Side-chain changes in a minibinder against a Prevotella putative quinol monooxygenase

The starting design was a helical minibinder of 64 residues that had no well-defined position on its target, a putative quinol monooxygenase from Prevotella. All structures and effects on binding described here were computed, and none was measured in a laboratory.

Target sequence: MIRLNVFFEVKDAAQTAEIKGLCQELVEKSLKDNGNVAYDYFVSGTREGVMMICETWQNEEVLKAHMAAEHFTTLVPKIEALTKNGLKLEQFAF

Starting binder sequence: SISNLDEVSIAYYALGIMRKLIEEYPPEEAVKILEEILKEDGIDEEQIEEGVEFAKKWLEARSQ

Computed backbone of the complex, before any changes:
């Protein structure tokens, strides 16, 4: 299986509701993608504006298909544009 | 092994590069340079197209 942990910080506190709405739509659509095992976003309980998206995929093939999906190609760039320093990716196979 | 995961993460890789390029280049030139960097990194043509498309969508999102 493949794990992705995507960390980011909201650029402007006033945009927190906007970035959460984008994340929610991405989660709802990505949970329906073939081979998704888990997909959710989280807000840090201790650091203002710090967030992450957590994903688990069955294999590289289904993950590649997810990254070609319209919701990924549309929403991920919008989310990234609202971040202070971009998206920080950790990925591993297990 | 972790090496094959970079190919499936092209969107994140391309966006990270593009963030730096727009500090030095106008958007149209930055897209051309991104494509060249991805080619030099040995990324296949299909993934290069995907990465460039993510970067273009990101530029549109930033200009709003």

Each step changed the running best, initially the starting design. The first combined L5D, in the binder's N-terminal loop, with E50S and A61E in helix 3. Predicted affinity fell, and the changes were dropped. Neither design could be placed reliably, so contacts offered no explanation.

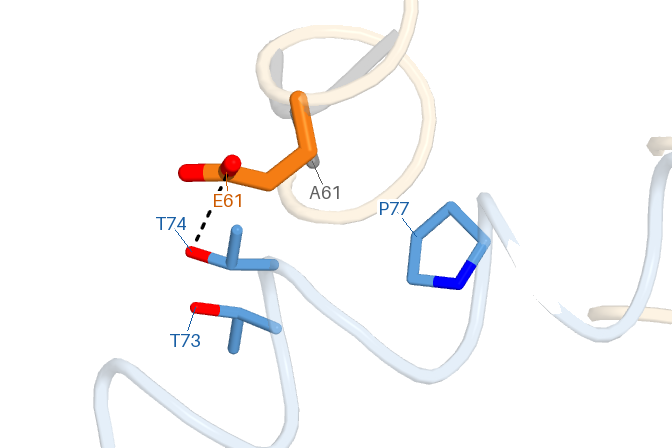
A61E near target T73, T74 and P77, with the old binder laid onto the new pose, the old side chain gray, the new one orange and target residues blue. Dashes in these pictures mark polar contacts in a single prediction; the discussion ignores those that don't recur across predictions.

The loop changes L5N and V8W came next, and the modelled interaction got weaker. The binder still had no settled position from which to infer a cause, and the starting design was retained.

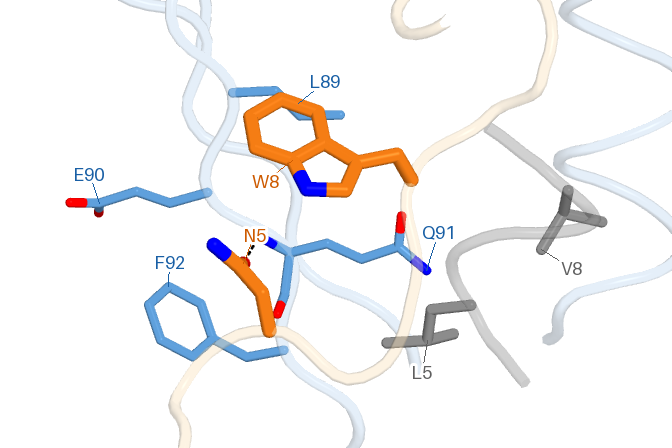
V8W and L5N near target L89, E90, Q91 and F92, with the old binder laid onto the new pose.

With V8L in the loop, A11P in helix 1 and R62I in helix 3, predicted affinity rose. A defined pose emerged: L8 lay against target E60 and Q91, P11 against target M67 and F72, and I62 against target A81. These nonpolar side chains plausibly helped seat the binder, although none was tested alone. All three were carried forward.

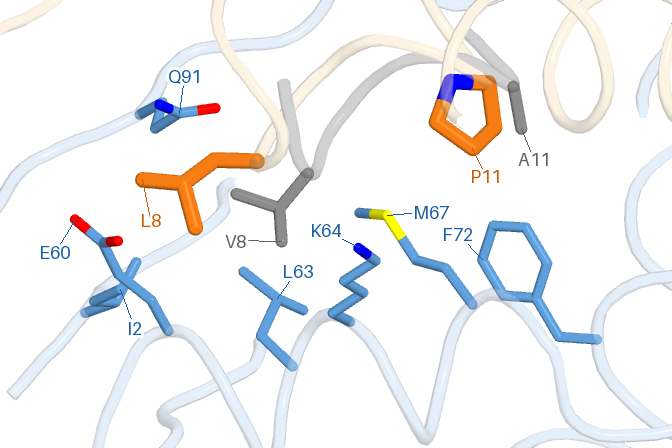
V8L and A11P with target E60, M67, F72 and Q91.

The fourth step joined E7G and L8I in the loop to F54Y in helix 3. Predicted affinity decreased sharply, and the set was rejected. The pose became uncertain. Binder E7 had made no steady contact, but L8 had met target E60 and Q91, and F54 had covered target F72, T73, V76 and P77. An added hydroxyl may have suited that largely nonpolar patch poorly, or the altered loop may have been responsible.

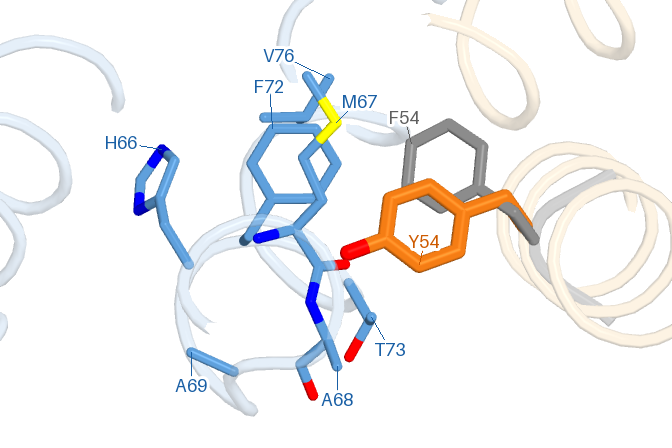
F54Y near target M67, F72, T73 and V76, with the variant laid onto the earlier pose.

K57N and W58Y, both in helix 3, strengthened the modelled interaction and were kept. Binder K57 had rested on target T73 and P77, whereas N57 retained P77 and hydrogen-bonded to the T73 backbone. Binder W58 had contacted target P77 and E80, with a hydrogen bond to the latter, and Y58 instead lay against E80 and A81. Elsewhere, binder L8 reached target K64, and binder R19 exchanged packing on target E80 for a hydrogen bond to its backbone. The new backbone bonds may have fixed the helices more precisely.

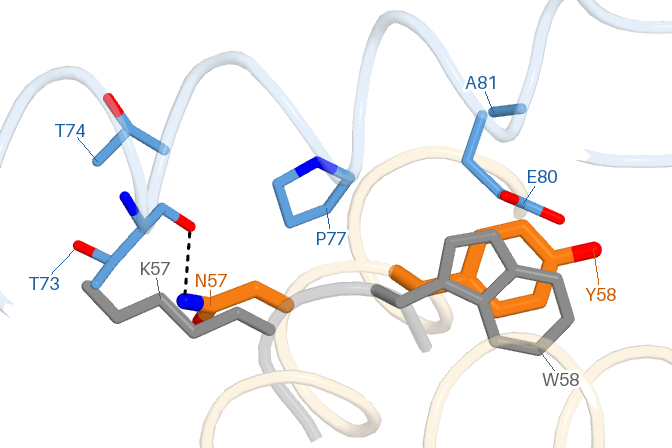
W58Y and K57N with target T73, P77, E80 and A81.

When L5F in the loop, L34A in helix 2 and F54V in helix 3 were made together, predicted affinity fell steeply. The variant had no reliable placement and was discarded. Binder L5 had touched target I2 and Q91, its backbone hydrogen-bonding to Q91, and F54 had covered the patch around target F72. L34 had no steady target contact, but shortening it could have loosened the binder's own fold.

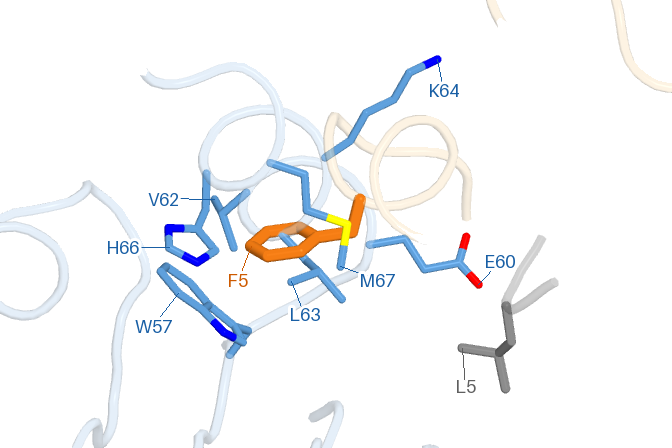
L5F near target E60, L63, K64 and M67, with the variant laid onto the earlier pose.

The single change N57F, in helix 3, made the modelled interaction much weaker and was not kept. Phenylalanine could not supply the side-chain hydrogen bond to the backbone of target T73, and the defined pose disappeared. Because lysine had earlier supported a pose here, the site probably accommodated polar side chains more readily than a rigid aromatic ring.

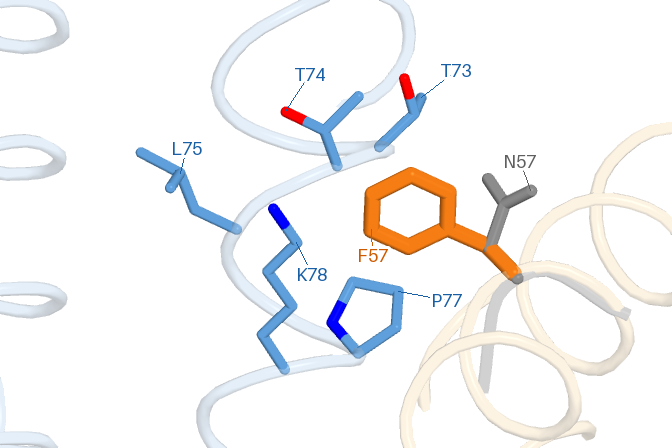
N57F near target T73, T74 and P77, with the variant laid onto the earlier pose.

E50L, also alone and in helix 3, increased predicted affinity and entered the running best. The glutamate had found no steady partner, while leucine grazed target M67 and T73. Such light contact explained little, although replacing a charge with a moderate nonpolar group beside the methionine may have helped.

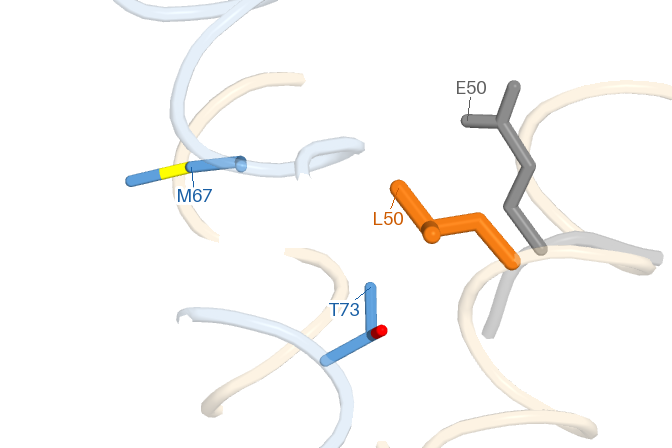
E50L with target M67 and T73.

The ninth step brought Y12F in helix 1 together with F54V and S63A in helix 3. Predicted affinity rose greatly, and all three were adopted. Binder F12 kept the tyrosine's contacts with target V6, F72, L87 and L89 and added M67, suggesting that this hydrophobic pocket preferred a ring without a hydroxyl. V54 retained only target T73 from the phenylalanine's patch, and binder position 63 remained without a partner.

The surrounding interface also shifted. Binder S9 gained a hydrogen bond to target Q91, L50 met target A68, and D6 came near the like-charged target E60, while binder N4 and L8 released target E60 and K64, respectively. No one change could be credited, and the presence of F54V in an earlier steep fall showed how much the accompanying changes mattered.

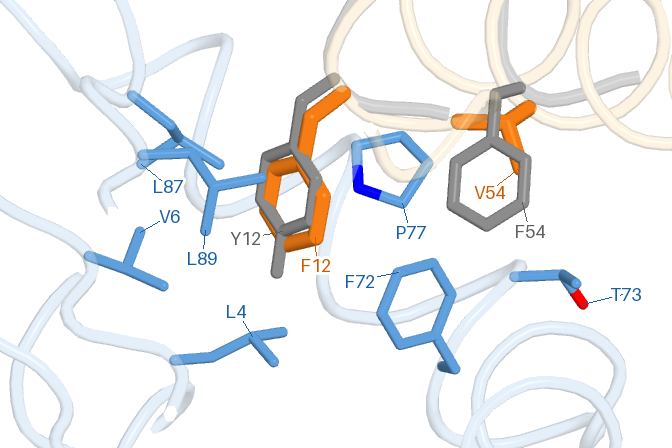
Y12F and F54V with target V6, F72, T73, L87 and L89.

L5Y and S9F in the loop, with E53K in helix 3, left predicted affinity about the same, so the running best stood. Binder Y5 reached target Q91, where L5 by now had no steady contact. F9 traded the serine's hydrogen bond for packing against target L4, L63, M67, L89 and Q91, and K53 only brushed target T73, on which E53 had rested. Binder L8 gained target K64 and M67 and D6 left target E60, but F12 lost target V6. Gains and losses may have cancelled.

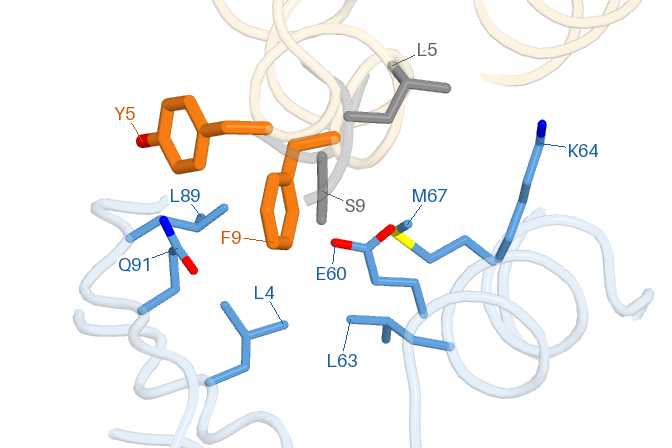
S9F and L5Y with target L4, L63, M67, L89 and Q91.

After S9Y in the loop and L50Y and Y58V in helix 3, the modelled interaction became far weaker. The variant could not be positioned with confidence and was set aside. In the running best, S9 bonded to target Q91, L50 lay on target M67 and A68, and Y58 spanned target P77, E80 and A81. Enlarging two side chains while shrinking the third may have spoiled the fit in several places.

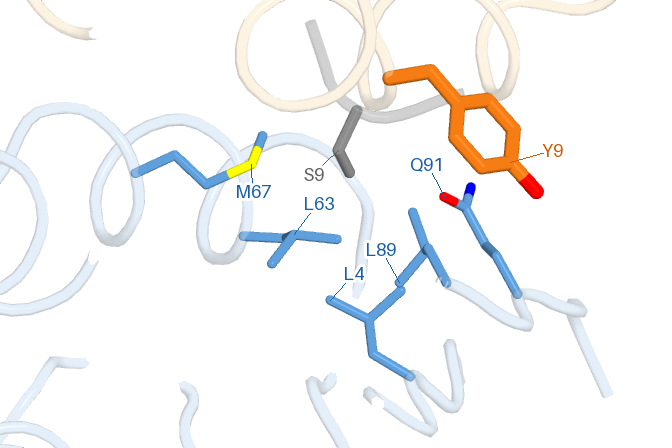
S9Y with target L4, L63, M67, L89 and Q91.

The next step paired the loop changes D6Y and S9N with Y58S in helix 3, and predicted affinity decreased. Binder Y6 removed the like-charge pairing with target E60 but found no partner, while N9 kept the hydrogen bond to target Q91 and added M67 and L89. S58 still touched target P77 and hydrogen-bonded to E80, yet no longer packed against E80 or A81, and binder L50 lost target A68. Reduced coverage by helix 3 was a plausible cause, and none of the changes was kept.

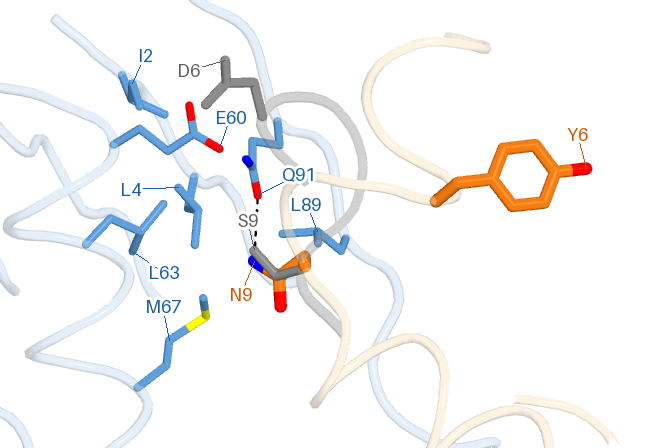
S9N and D6Y with target E60, M67, L89 and Q91.

D6L and S9M in the loop, combined with V54A in helix 3, produced a large fall in predicted affinity and were rejected. Binder L6 had no steady partner, and M9 lay against target L89 and Q91 without the serine's hydrogen bond. A54 merely skimmed target T73 and P77, where valine had sat against T73. Binder L8 gained target K64 and L15 gained target P77, but F12 lost target V6 and Y58 lost target P77. Both aromatic rings may have been seated less well, though the contacts did not fully explain the size of the fall.

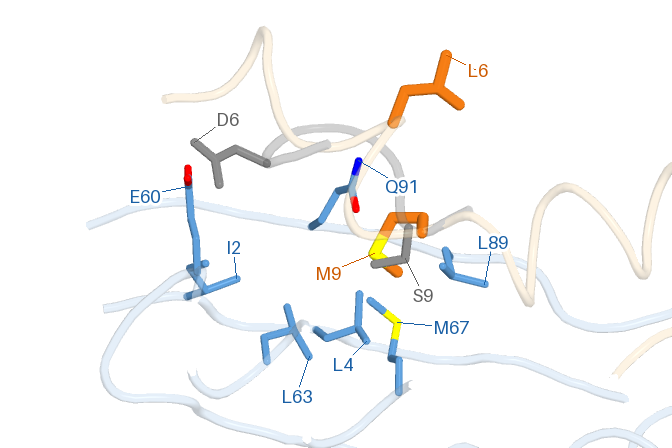
S9M and D6L with target E60, M67, L89 and Q91.

With D6L and S9F in the loop and E53K in helix 3, the modelled interaction was essentially unchanged, as was the running best. Binder F9 again replaced a hydrogen bond with packing on target L4, L63, M67, L89 and Q91, and K53 made only faint contact with target T73. L6 touched nothing steadily. Removing the charge near target E60 thus brought no net benefit in this combination.

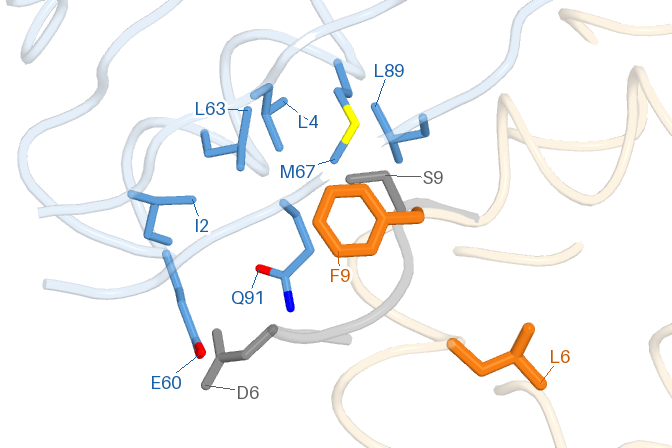
S9F and D6L with target L4, E60, L63, M67, L89 and Q91.

E7S and S9W in the loop were then tried with V54N in helix 3. Predicted affinity fell, and they were dropped. Binder position 7 stayed out of contact, while W9 spread over target E60, L63, K64, M67 and Q91 and preserved a hydrogen bond to Q91. Binder L5 gained target Q91, and D6 left target E60. N54 added target P77 to T73, but partly burying its polar amide may have cost more than the wider contact returned.

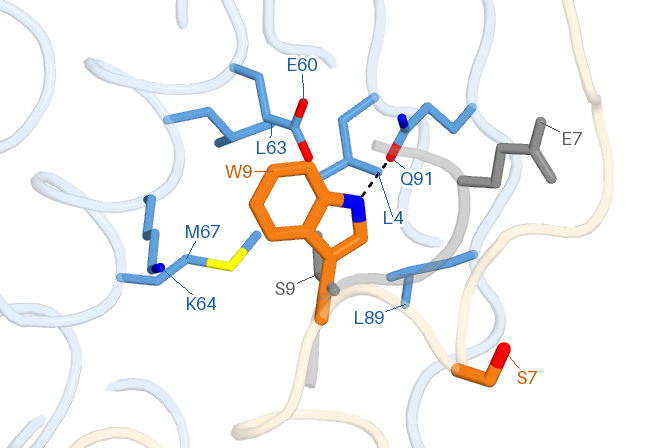
S9W and E7S with target E60, L63, K64, M67 and Q91.

L5F in the loop, I10A in helix 1 and V54M in helix 3 weakened the modelled interaction and were not adopted. Binder F5 gained target I2 and A93, and M54 extended from target T73 to F72, V76 and P77. Binder D6 left target E60, while Y58 lost target P77. Position 10 had no steady target contact before or after, so any cost of I10A may have lain within the binder's fold. The contacts did not settle the cause.

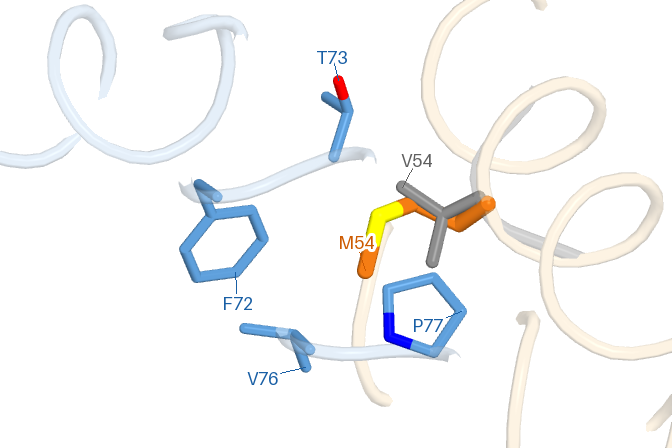
V54M with target F72, T73, V76 and P77.

The overall best design came from the ninth step and carried V8L, A11P, Y12F, E50L, F54V, K57N, W58Y, R62I and S63A. Its interface was modelled with confidence, and its predicted affinity was far above that of the start.

Final binder sequence: SISNLDELSIPFYALGIMRKLIEEYPPEEAVKILEEILKEDGIDEEQIELGVEVAKNYLEAIAQ

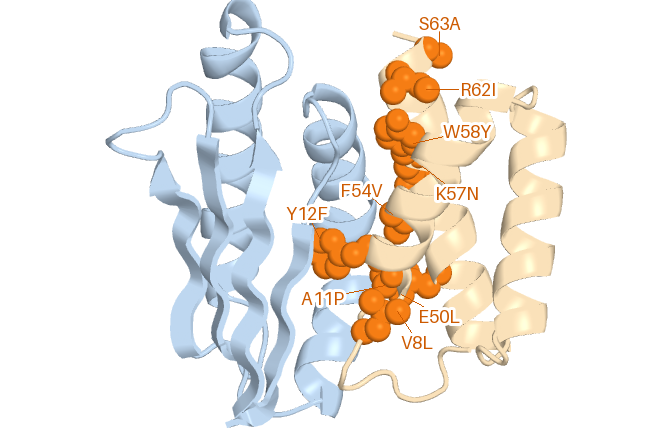
The whole final complex, with the target pale blue, the binder pale orange and side chains that differ from the start as orange spheres.

The predictions favored a nonpolar center on helix 1, with binder P11 against target M67 and F72 and binder F12 among target V6, M67, F72, L87 and L89. Along helix 3, they favored leucine at 50 beside target M67 and A68, valine at 54 on target T73, tyrosine at 58 across target P77, E80 and A81, and isoleucine at 62 on target A81. Polar side chains completed the interface: binder N57 bonded to the backbone of target T73, S9 bonded to target Q91, and R19 formed a salt bridge with target E80 and a hydrogen bond to its backbone.

Only the preferences at binder positions 50 and 57 were tested in isolation, and phenylalanine at 57 was the clearest thing to avoid. Combined changes also argued against small residues at 58 and against alanine, asparagine, methionine or tyrosine at 54. Larger side chains at loop positions 5 and 9 often added contacts, but no variant carrying them increased predicted affinity.